Client: The target is a CheC-like protein domain-containing protein from unclassified Elusimicrobiota.

Target sequence: MNPNSNETLENLAVSSLAQCLLRISRVSPGTWRVLGVKVSAGTVTDAVKQHDFKNSAAAVYFNLPDASPLAAIMLFDPKDMVCISKCFTGHSFPRGPAITPADEVMLTELGNIVLNALMNGFLNALKKCVLPAVPQMVEGDMRRLTGELGKIVNPNQGFRIITAALALQCDDSVAMSEVMALLPEKIALELELLQPPA

Starting nanobody: QVQLQESGGGLVQPGGSLRLSCIASGRTDSIFTMGWFRQVPGKERTFVSGILVGYGYTYYVNSVKGRFTISRDRAKNTVYLQMNSLKPEDTAVYYCAAYDQEIMRYYWGQGTQVTVSS

Backbone model:
């Protein structure tokens, strides 16, 4: 893997996500921040297993269909729904750990904002005009998530994976999330070739 | 192994200022974010402010926006928290934190006491 290529992809992801989260923080009660960004290679299963599935996961995701599709994934721990609701809407109610229909709407809206910001960061650098995608949602263990994601990308396909760890905080409550872009290697190489030497 | 050492805490009157410093040493090449948390006895640590050390983006909890400023000196692996217009509710132990993006975990300092009282 080319060390300069990883820095380029990281910079694009940081730029798009940091700007997006600053905007969300201005219009919502929570403080939304990037903790880290890393670039790796693997399948959709390798991307998903970066999440700690001890409480299962809620995934918000989409692909951008093509001969070699791009995918975007945002993962949440279901136990964090009270915190996420406070961070995003300013409201939360005592409840059990289960994802409710209202939680699904909230997570889909949040994913729509964050995932499209991330993917547009890459696509705008390639000067591609792509309509915003509407995310889908699934909750479950790792097998369930990889099964659903295997419907939108080839499960054996290798990707360049850009993973951002996010923290969402409101008052004393904090939630974590993982945001991933799965770029076909050809697309990742195109991005690397567009960036001039510093 | 990353070691964090805080300094700059102390006793100050309401409306006063303090500047906290945190020096990171050891294997710091995967440290992506540094920042400050604070803890009041009987409560959990809460985020105060953070900075992406390679990129310069800064974050603040709402209660400190406009009063606290985080900054960095990359050459010294140091972050600073300038705390102005201090209030009694800012009284806490302040912990430096560093997020390692490879292991996806925080390293923590030992803490420095900030006390705001008349």
């Amino acid at each position: 893997m080319n060390p300069n290529s990883n820095e380029t992809l990281e910079n694009l992801a940081v730029s798009s996500l940091a700007q997006c989260l600053l905007r969300i923080s201005r219009v919502s009660p929570g403080t939304w921040r990037v903790l880290g960004v890393k670039v790796s290679a693997g399948t959709v299963t390798d991307a998903v297993k970066q999440h700690d599935f001890k409480n299962s996961a809620a995934a918000v995701y989409f692909n951008l269909p093509d001969a070699s599709p791009l995918a975007a994934i945002m993962l949440f721990d279901p136990k964090d729904m009270v915190c996420i609701s406070k961070c995003f809407t300013g409201h939360s109610f005592p409840r059990g750990p289960a994802i409710t229909p209202a939680d699904e709407v909230m997570l889909t809206e949040l994913g729509n904002i964050v995932l499209n910001a991330l993917m547009n960061g890459f696509l705008n650098a390639l000067k591609k005009c792509v309509l915003p995608a509407v995310p889908q949602m699934v909750e479950g263990d790792m097998r369930r998530l990889t099964g659903e994601l295997g419907k939108i990308v080839n499960p054996n396909q290798g990707f360049r994976i850009i993973t951002a760890a996010l923290a969402l905080q409101c008052d004393d409550s904090v939630a974590m999330s993982e945001v991933m872009a799965l770029l076909p290697e050809k697309i990742a190489l195109e991005l690397e070739l567009l960036q001039p030497p510093a | 192994q990353v070691q964090l050492q805080e300094s700059g805490g102390g006793l100050v009157q309401p409306g006063g200022s303090l500047r906290l410093s945190c020096i990171a040493s050891g294997r710091t090449d995967s440290i992506f974010t540094m920042g400050w948390f604070r803890q009041v006895p009987g409560k959990e640590r809460t985020f105060v402010s953070g900075i992406l050390v390679g990129y310069g983006y800064t974050y603040y909890v709402n209660s400190v926006k406009g009063r606290f400023t985080i900054s960095r000196d990359r050459a010294k692996n140091t972050v600073y928290l300038q705390m102005n217009s201090l209030k009694p509710e800012d009284t806490a132990v302040y912990y430096c934190a560093a997020y390692d993006q490879e292991i996806m975990r925080y390293y923590w300092g030992q803490g420095t006491q900030v006390t705001v009282s008349s």

Consultant: All structures and binding changes here are computed predictions, not measurements.

Client: Numbering sequentially along each chain, is the nanobody a worse binder after Tyr59 to Gln in CDR2?

Consultant: Yes, it is predicted to bind far worse. Tyr59 lies against the target's Leu22, Trp32 and Arg33, and with Gln no reliable complex emerges. In this parent, the ring's broad surface may help hold the pose.

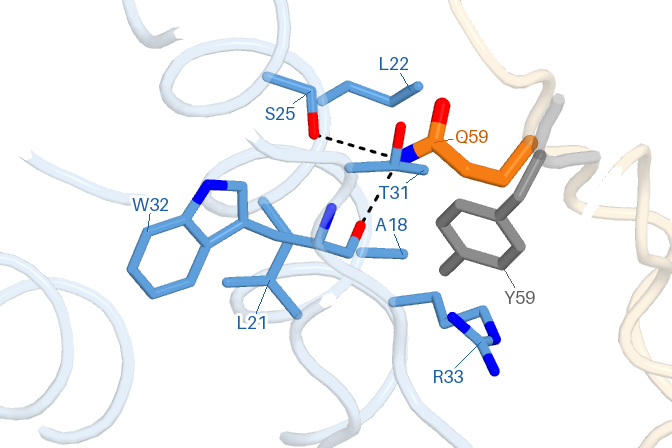
Tyr59 to Gln near target Leu22, Trp32 and Arg33, with the old side chain gray, the new one orange and target residues blue. Dashes in these pictures mark polar contacts in a single prediction; only those that persist from model to model count as bonds in the text.

Client: Does Phe32 to Lys in CDR1 help or hurt?

Consultant: It hurts predicted binding badly. Phe32 covers the target strand at Leu35, Gly36 and Val37, while the Lys variant has no dependable pose. Burying a charge on that nonpolar patch is probably costly.

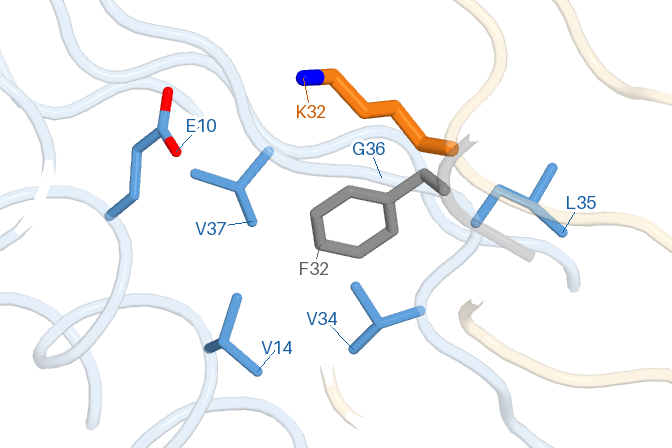
Phe32 to Lys beside target Leu35, Gly36 and Val37.

Client: Is Gln101 to Val in CDR3 an upgrade over the parent?

Consultant: Yes, it's a predicted upgrade, and this variant becomes the parent. Gln hydrogen-bonds to the backbone of target Val37, whereas Val nestles against Gly36, Val37 and Lys38. Target Leu35 also trades contact with the binder's Phe32 for packing with Thr33. Compact nonpolar packing seems worth more here than the hydrogen bond.

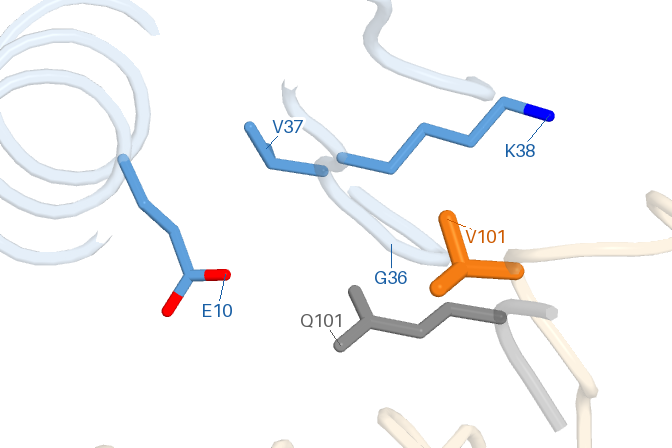
Gln101 to Val beside target Gly36, Val37 and Lys38.

Client: In which direction do Thr33 to Ser, Val101 to Ser and Met104 to Pro together push binding?

Consultant: Steeply downward in the prediction, with no trustworthy pose. In CDR1, Thr33 touches target Leu35 and bonds to its backbone. In CDR3, Val101 packs along the same strand and Met104 only grazes the target. The serines remove nonpolar surface and proline constrains the loop, but the blame can't be separated.

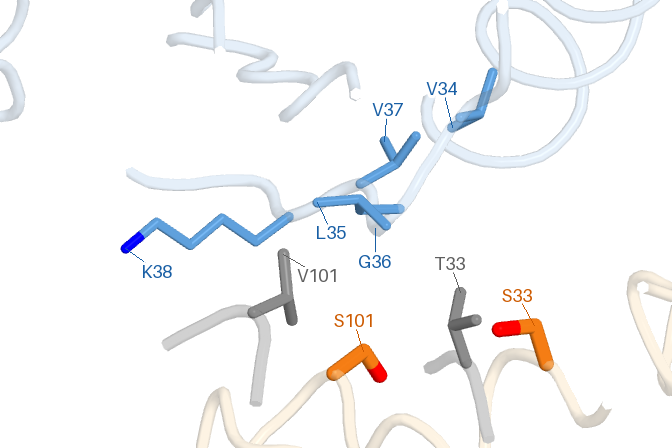
Val101 to Ser and Thr33 to Ser along the target strand from Val34 to Lys38.

Client: Suppose Tyr55 to Gln is introduced in CDR2. What happens to binding?

Consultant: It is expected to weaken. Tyr55 hydrogen-bonds to Glu10 and Asn11 on a target helix and leans on Asn11 and Val14. Gln keeps the Asn11 bond and Val14 contact, but loses the Glu10 bond and the packing on Asn11, suggesting that the ring's reach and surface matter.

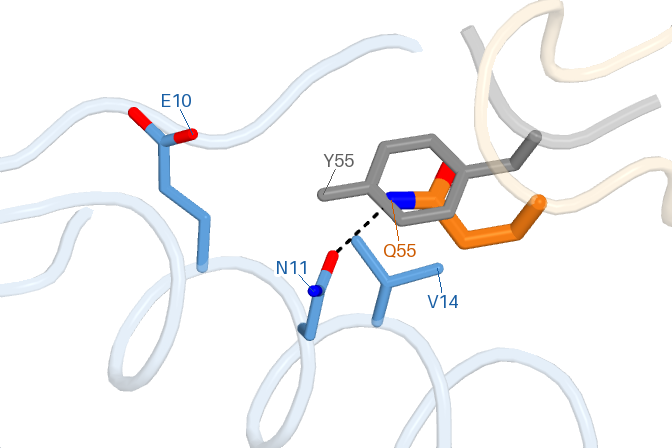
Tyr55 to Gln beside target Glu10, Asn11 and Val14.

Client: Does the nanobody bind worse than the parent after Leu52 to Tyr in CDR2?

Consultant: Yes, the modelled binding is worse. Leu52 rests on target Val34. Tyr additionally reaches Val14, Leu35 and Gly36, but the binder's Phe32 loses target Val37. The larger ring may crowd its neighbor, so touching more of the target need not help.

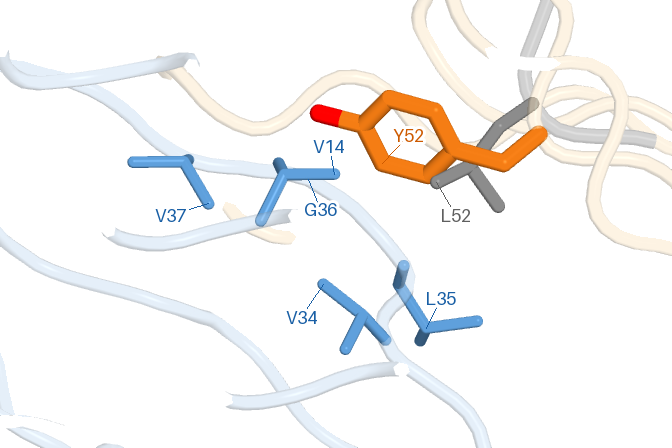
Leu52 to Tyr among target Val14, Val34, Leu35 and Gly36.

Client: Does Tyr99 to Met in CDR3 help or hurt?

Consultant: It hurts the prediction greatly. Tyr99 spans target Leu35 and Ala165, while Met holds only Leu35. The binder's Thr33 and Tyr106 also stop packing on Leu35, and Val101 loses target Lys38. The rigid ring appears to organize the surrounding contacts.

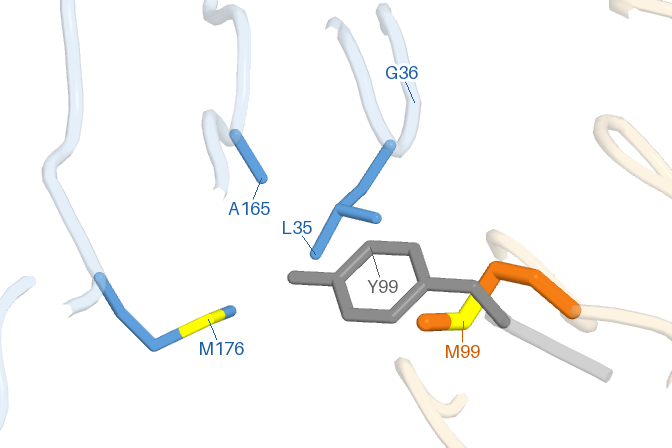
Tyr99 to Met near target Leu35 and Ala165.

Client: Are Phe32 to Trp, Tyr55 to Phe and Tyr59 to Ile together an upgrade?

Consultant: No, they're a large predicted downgrade, leaving no convincing complex. In this parent, Phe32 fits among target Glu10, Val14, Gly36 and Val37, where Trp may be too big. Phe55 lacks the hydroxyl for bonding to target Glu10 and Asn11. Ile's side chain cannot replace Tyr59's bond to the target's Val34 backbone. Any of these could be responsible.

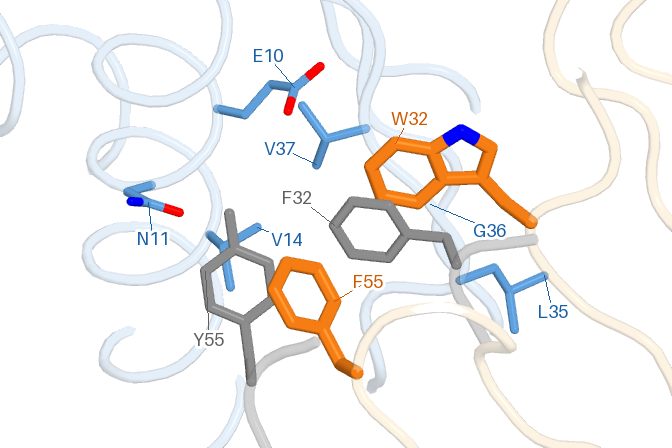
Phe32 to Trp and Tyr55 to Phe near target Glu10, Asn11, Val14 and Val37.

Client: Which way does Leu52 to Gly push binding?

Consultant: Sharply downward, by prediction. Leu's packing on target Val34 disappears, and Gly makes no lasting contact. It probably leaves a gap and loosens CDR2.

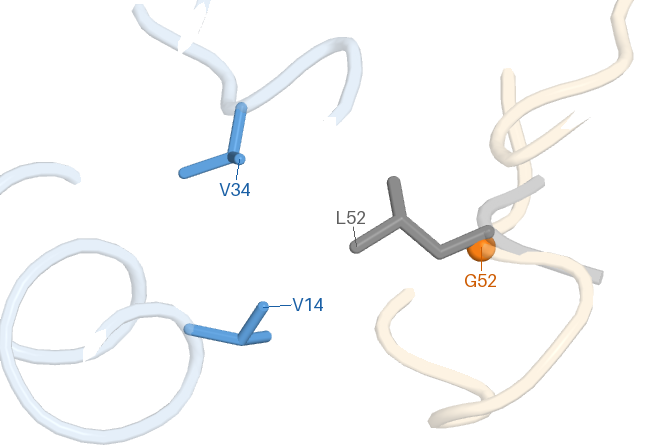
Leu52 to Gly near target Val14 and Val34.

Client: Suppose Tyr55 becomes Glu. What happens?

Consultant: Binding would probably weaken, as computed. Glu still touches target Val14 but loses the hydrogen bonds to Glu10 and Asn11. Like Gln, it lacks the ring, and its charge may also repel Glu10.

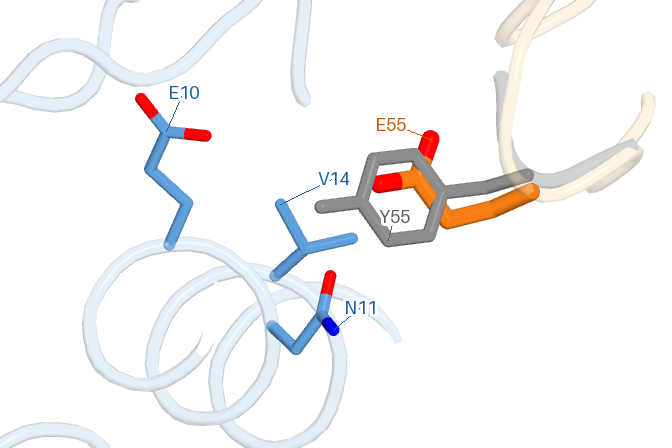
Tyr55 to Glu beside target Glu10, Asn11 and Val14.

Client: Is the nanobody a worse binder after Tyr99 to Arg?

Consultant: Yes, much worse in the model, with no credible pose. Arg puts a flexible, charged chain where the ring meets target Leu35 and Ala165. Together with Met, it suggests this nonpolar spot needs the ring's shape.

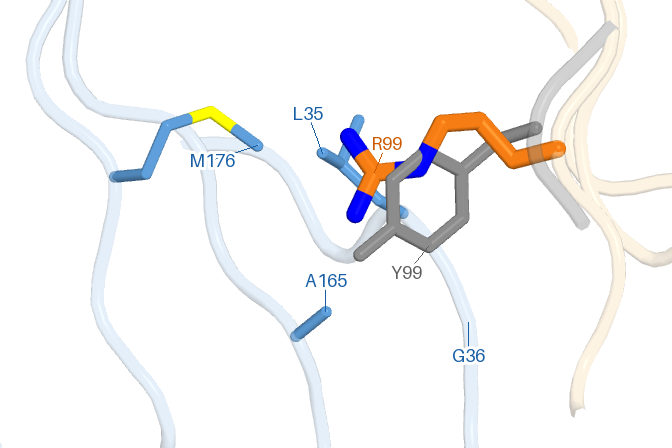
Tyr99 to Arg, overlaid on the parent's pose, near target Leu35 and Ala165.

Client: Does Thr33 to Leu help or hurt?

Consultant: It is predicted to hurt severely, and the binder's placement becomes uncertain. Thr33 both packs on target Leu35 and hydrogen-bonds to its backbone. Leu has no hydroxyl and is probably too bulky so close to the strand.

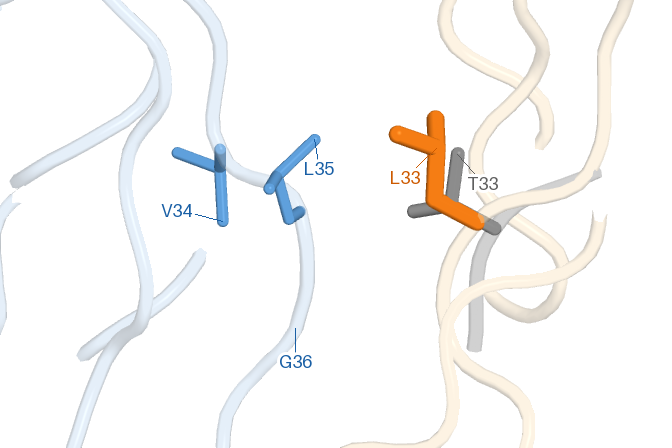
Thr33 to Leu, overlaid on the parent's pose, beside target Val34, Leu35 and Gly36.

Client: Is Leu52 to Lys an upgrade?

Consultant: No, it's a major computed downgrade, without a reliable pose. Lys brings a charge to where Leu meets target Val34. Taken with Tyr and Gly, this points to a site suited to a medium-sized hydrophobic side chain.

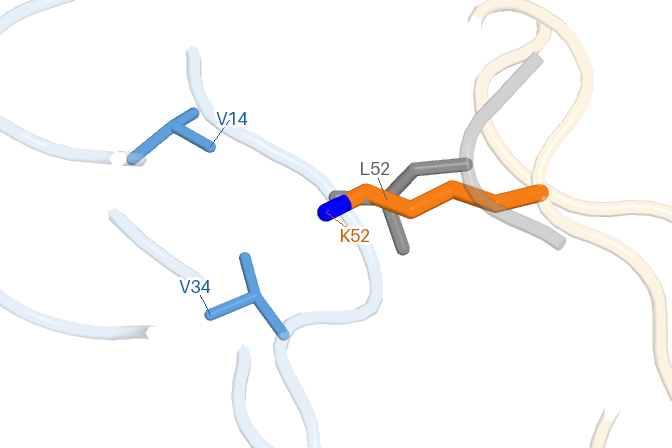
Leu52 to Lys near target Val14 and Val34.

Client: In which direction does Val101 to Leu push binding?

Consultant: Far downward, according to the prediction. Leu touches the same target residues, Gly36, Val37 and Lys38, but the binder's Tyr99 loses target Ala165 and Tyr106 loses target Leu35. The longer side chain may shift CDR3 out of position.

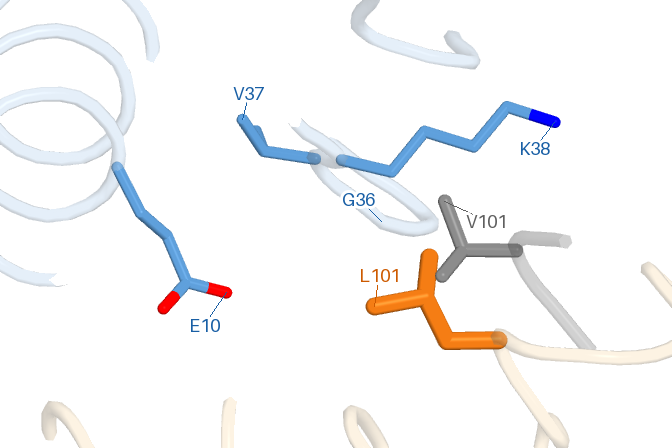
Val101 to Leu beside target Gly36, Val37 and Lys38.

Client: Suppose Tyr59 to Gln is introduced into the current parent, which carries Val101. What happens?

Consultant: Predicted binding improves, and this variant becomes the parent. Here Tyr59 lies on target Arg33 and bonds to the Val34 backbone. Gln keeps Arg33 and bonds to the Trp32 backbone instead, although the binder's Thr33 stops packing on target Leu35. An amide suits an exposed strand edge. The contacts don't fully explain the reversal from the starting design, but Val101 may steady the pose enough to make the ring dispensable.

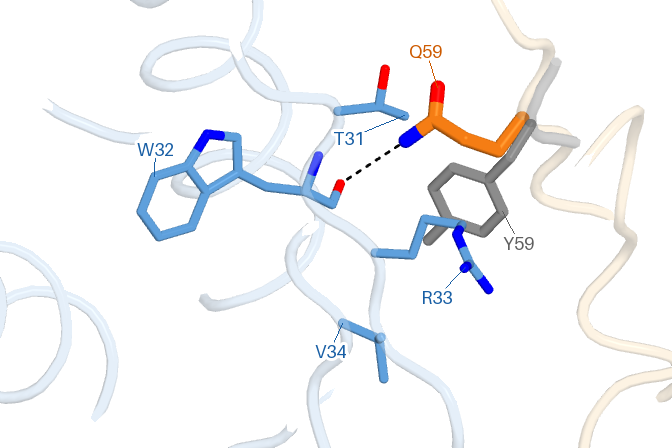
Tyr59 to Gln beside target Thr31, Trp32, Arg33 and Val34.

Client: Is the nanobody a worse binder than this parent after Met104 to Arg?

Consultant: No, it is predicted to bind about the same, so the parent stays. Met only brushes the target, whereas Arg packs against Gln50, bonds to its side chain and backbone, and forms a salt bridge with Glu178. The binder's Tyr57 gains target Ser15, Gln59 bonds to target Ser25, and Glu102 pairs with target Lys38, which Val101 loses. The cost of stripping water from these polar groups may offset the gains.

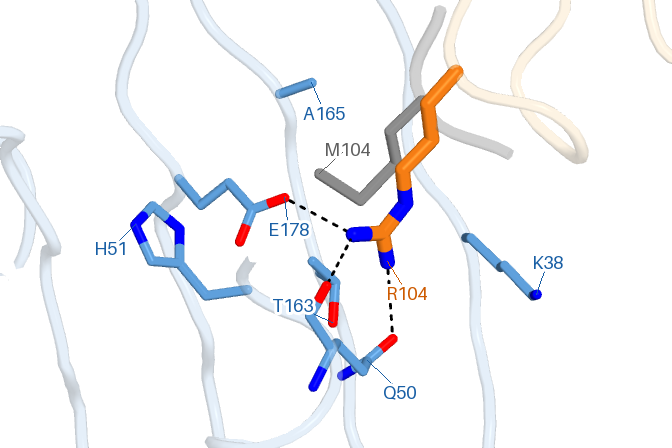
Met104 to Arg near target Lys38, Gln50 and Glu178.

Client: Do Asp29 to Phe, Met104 to Arg and Tyr106 to Phe together help or hurt?

Consultant: They help predicted binding, and all are kept. Position 29 in CDR1 makes no persistent target contact as either residue. Arg104 again engages target Gln50 and Glu178. In CDR3, Phe106 gives up Tyr's hydrogen bond to target Arg33 and settles on nonpolar Leu35. The binder's Thr33 regains packing on Leu35, while Tyr57 and Gln59 reach target Ser15 and Ser25. Since Arg104 alone is neutral, the gain seems to need at least one phenylalanine, but neither is isolated.

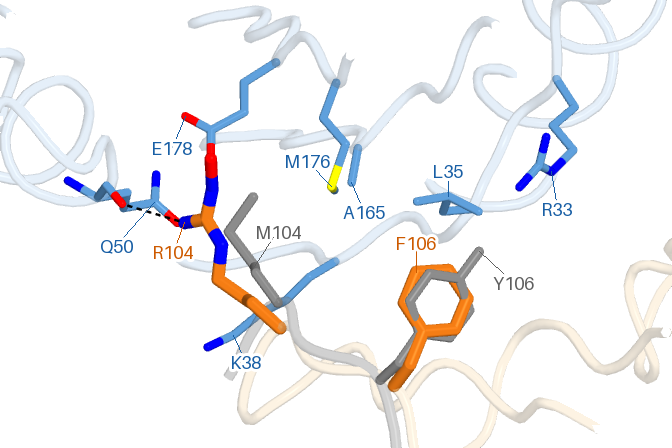
Met104 to Arg and Tyr106 to Phe near target Arg33, Leu35, Gln50 and Glu178.

Client: Which design is best overall?

Consultant: That last variant, carrying Phe29, Gln59, Val101, Arg104 and Phe106. It is predicted to bind far better than the starting nanobody, with a confidently modelled interface.

Final sequence: QVQLQESGGGLVQPGGSLRLSCIASGRTFSIFTMGWFRQVPGKERTFVSGILVGYGYTQYVNSVKGRFTISRDRAKNTVYLQMNSLKPEDTAVYYCAAYDVEIRRFYWGQGTQVTVSS

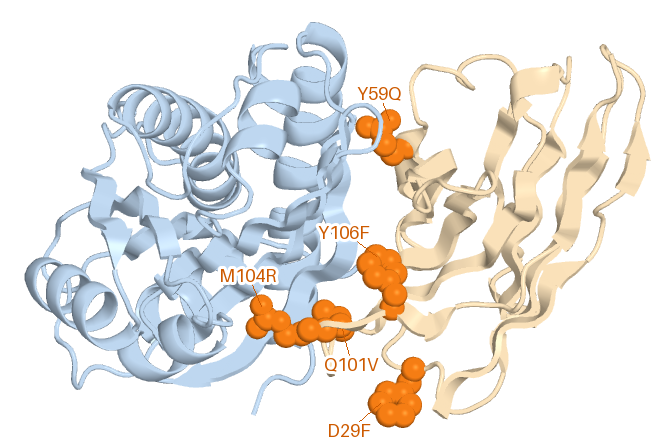
The final complex, with the target pale blue, the binder pale orange and side chains that differ from the start as orange spheres.

Client: What does this target want from a binder?

Consultant: The predictions favor closely fitted packing along the target strand from Val34 to Lys38. On the binder, that means Phe at 32, a medium hydrophobic Leu at 52, an aromatic Tyr at 99 and a compact Val at 101, with Thr33 bonding to the target's Leu35 backbone.

Around that core they favor polar partners: Tyr55 for the target helix at Glu10 and Asn11, and Gln59 for the strand edge at Trp32, though only with Val101 in place. Arg104 and Phe106 fit the target's Glu178 and Leu35 respectively, but their benefit appears only in combination, alongside Phe29.

They disfavor positive charges at binder positions 32, 52 and 99, extra bulk at 33, 52 and 101, removing the side chain at 52, and losing the rings at 55 and 99. Added contacts count for little when they displace those of neighboring residues.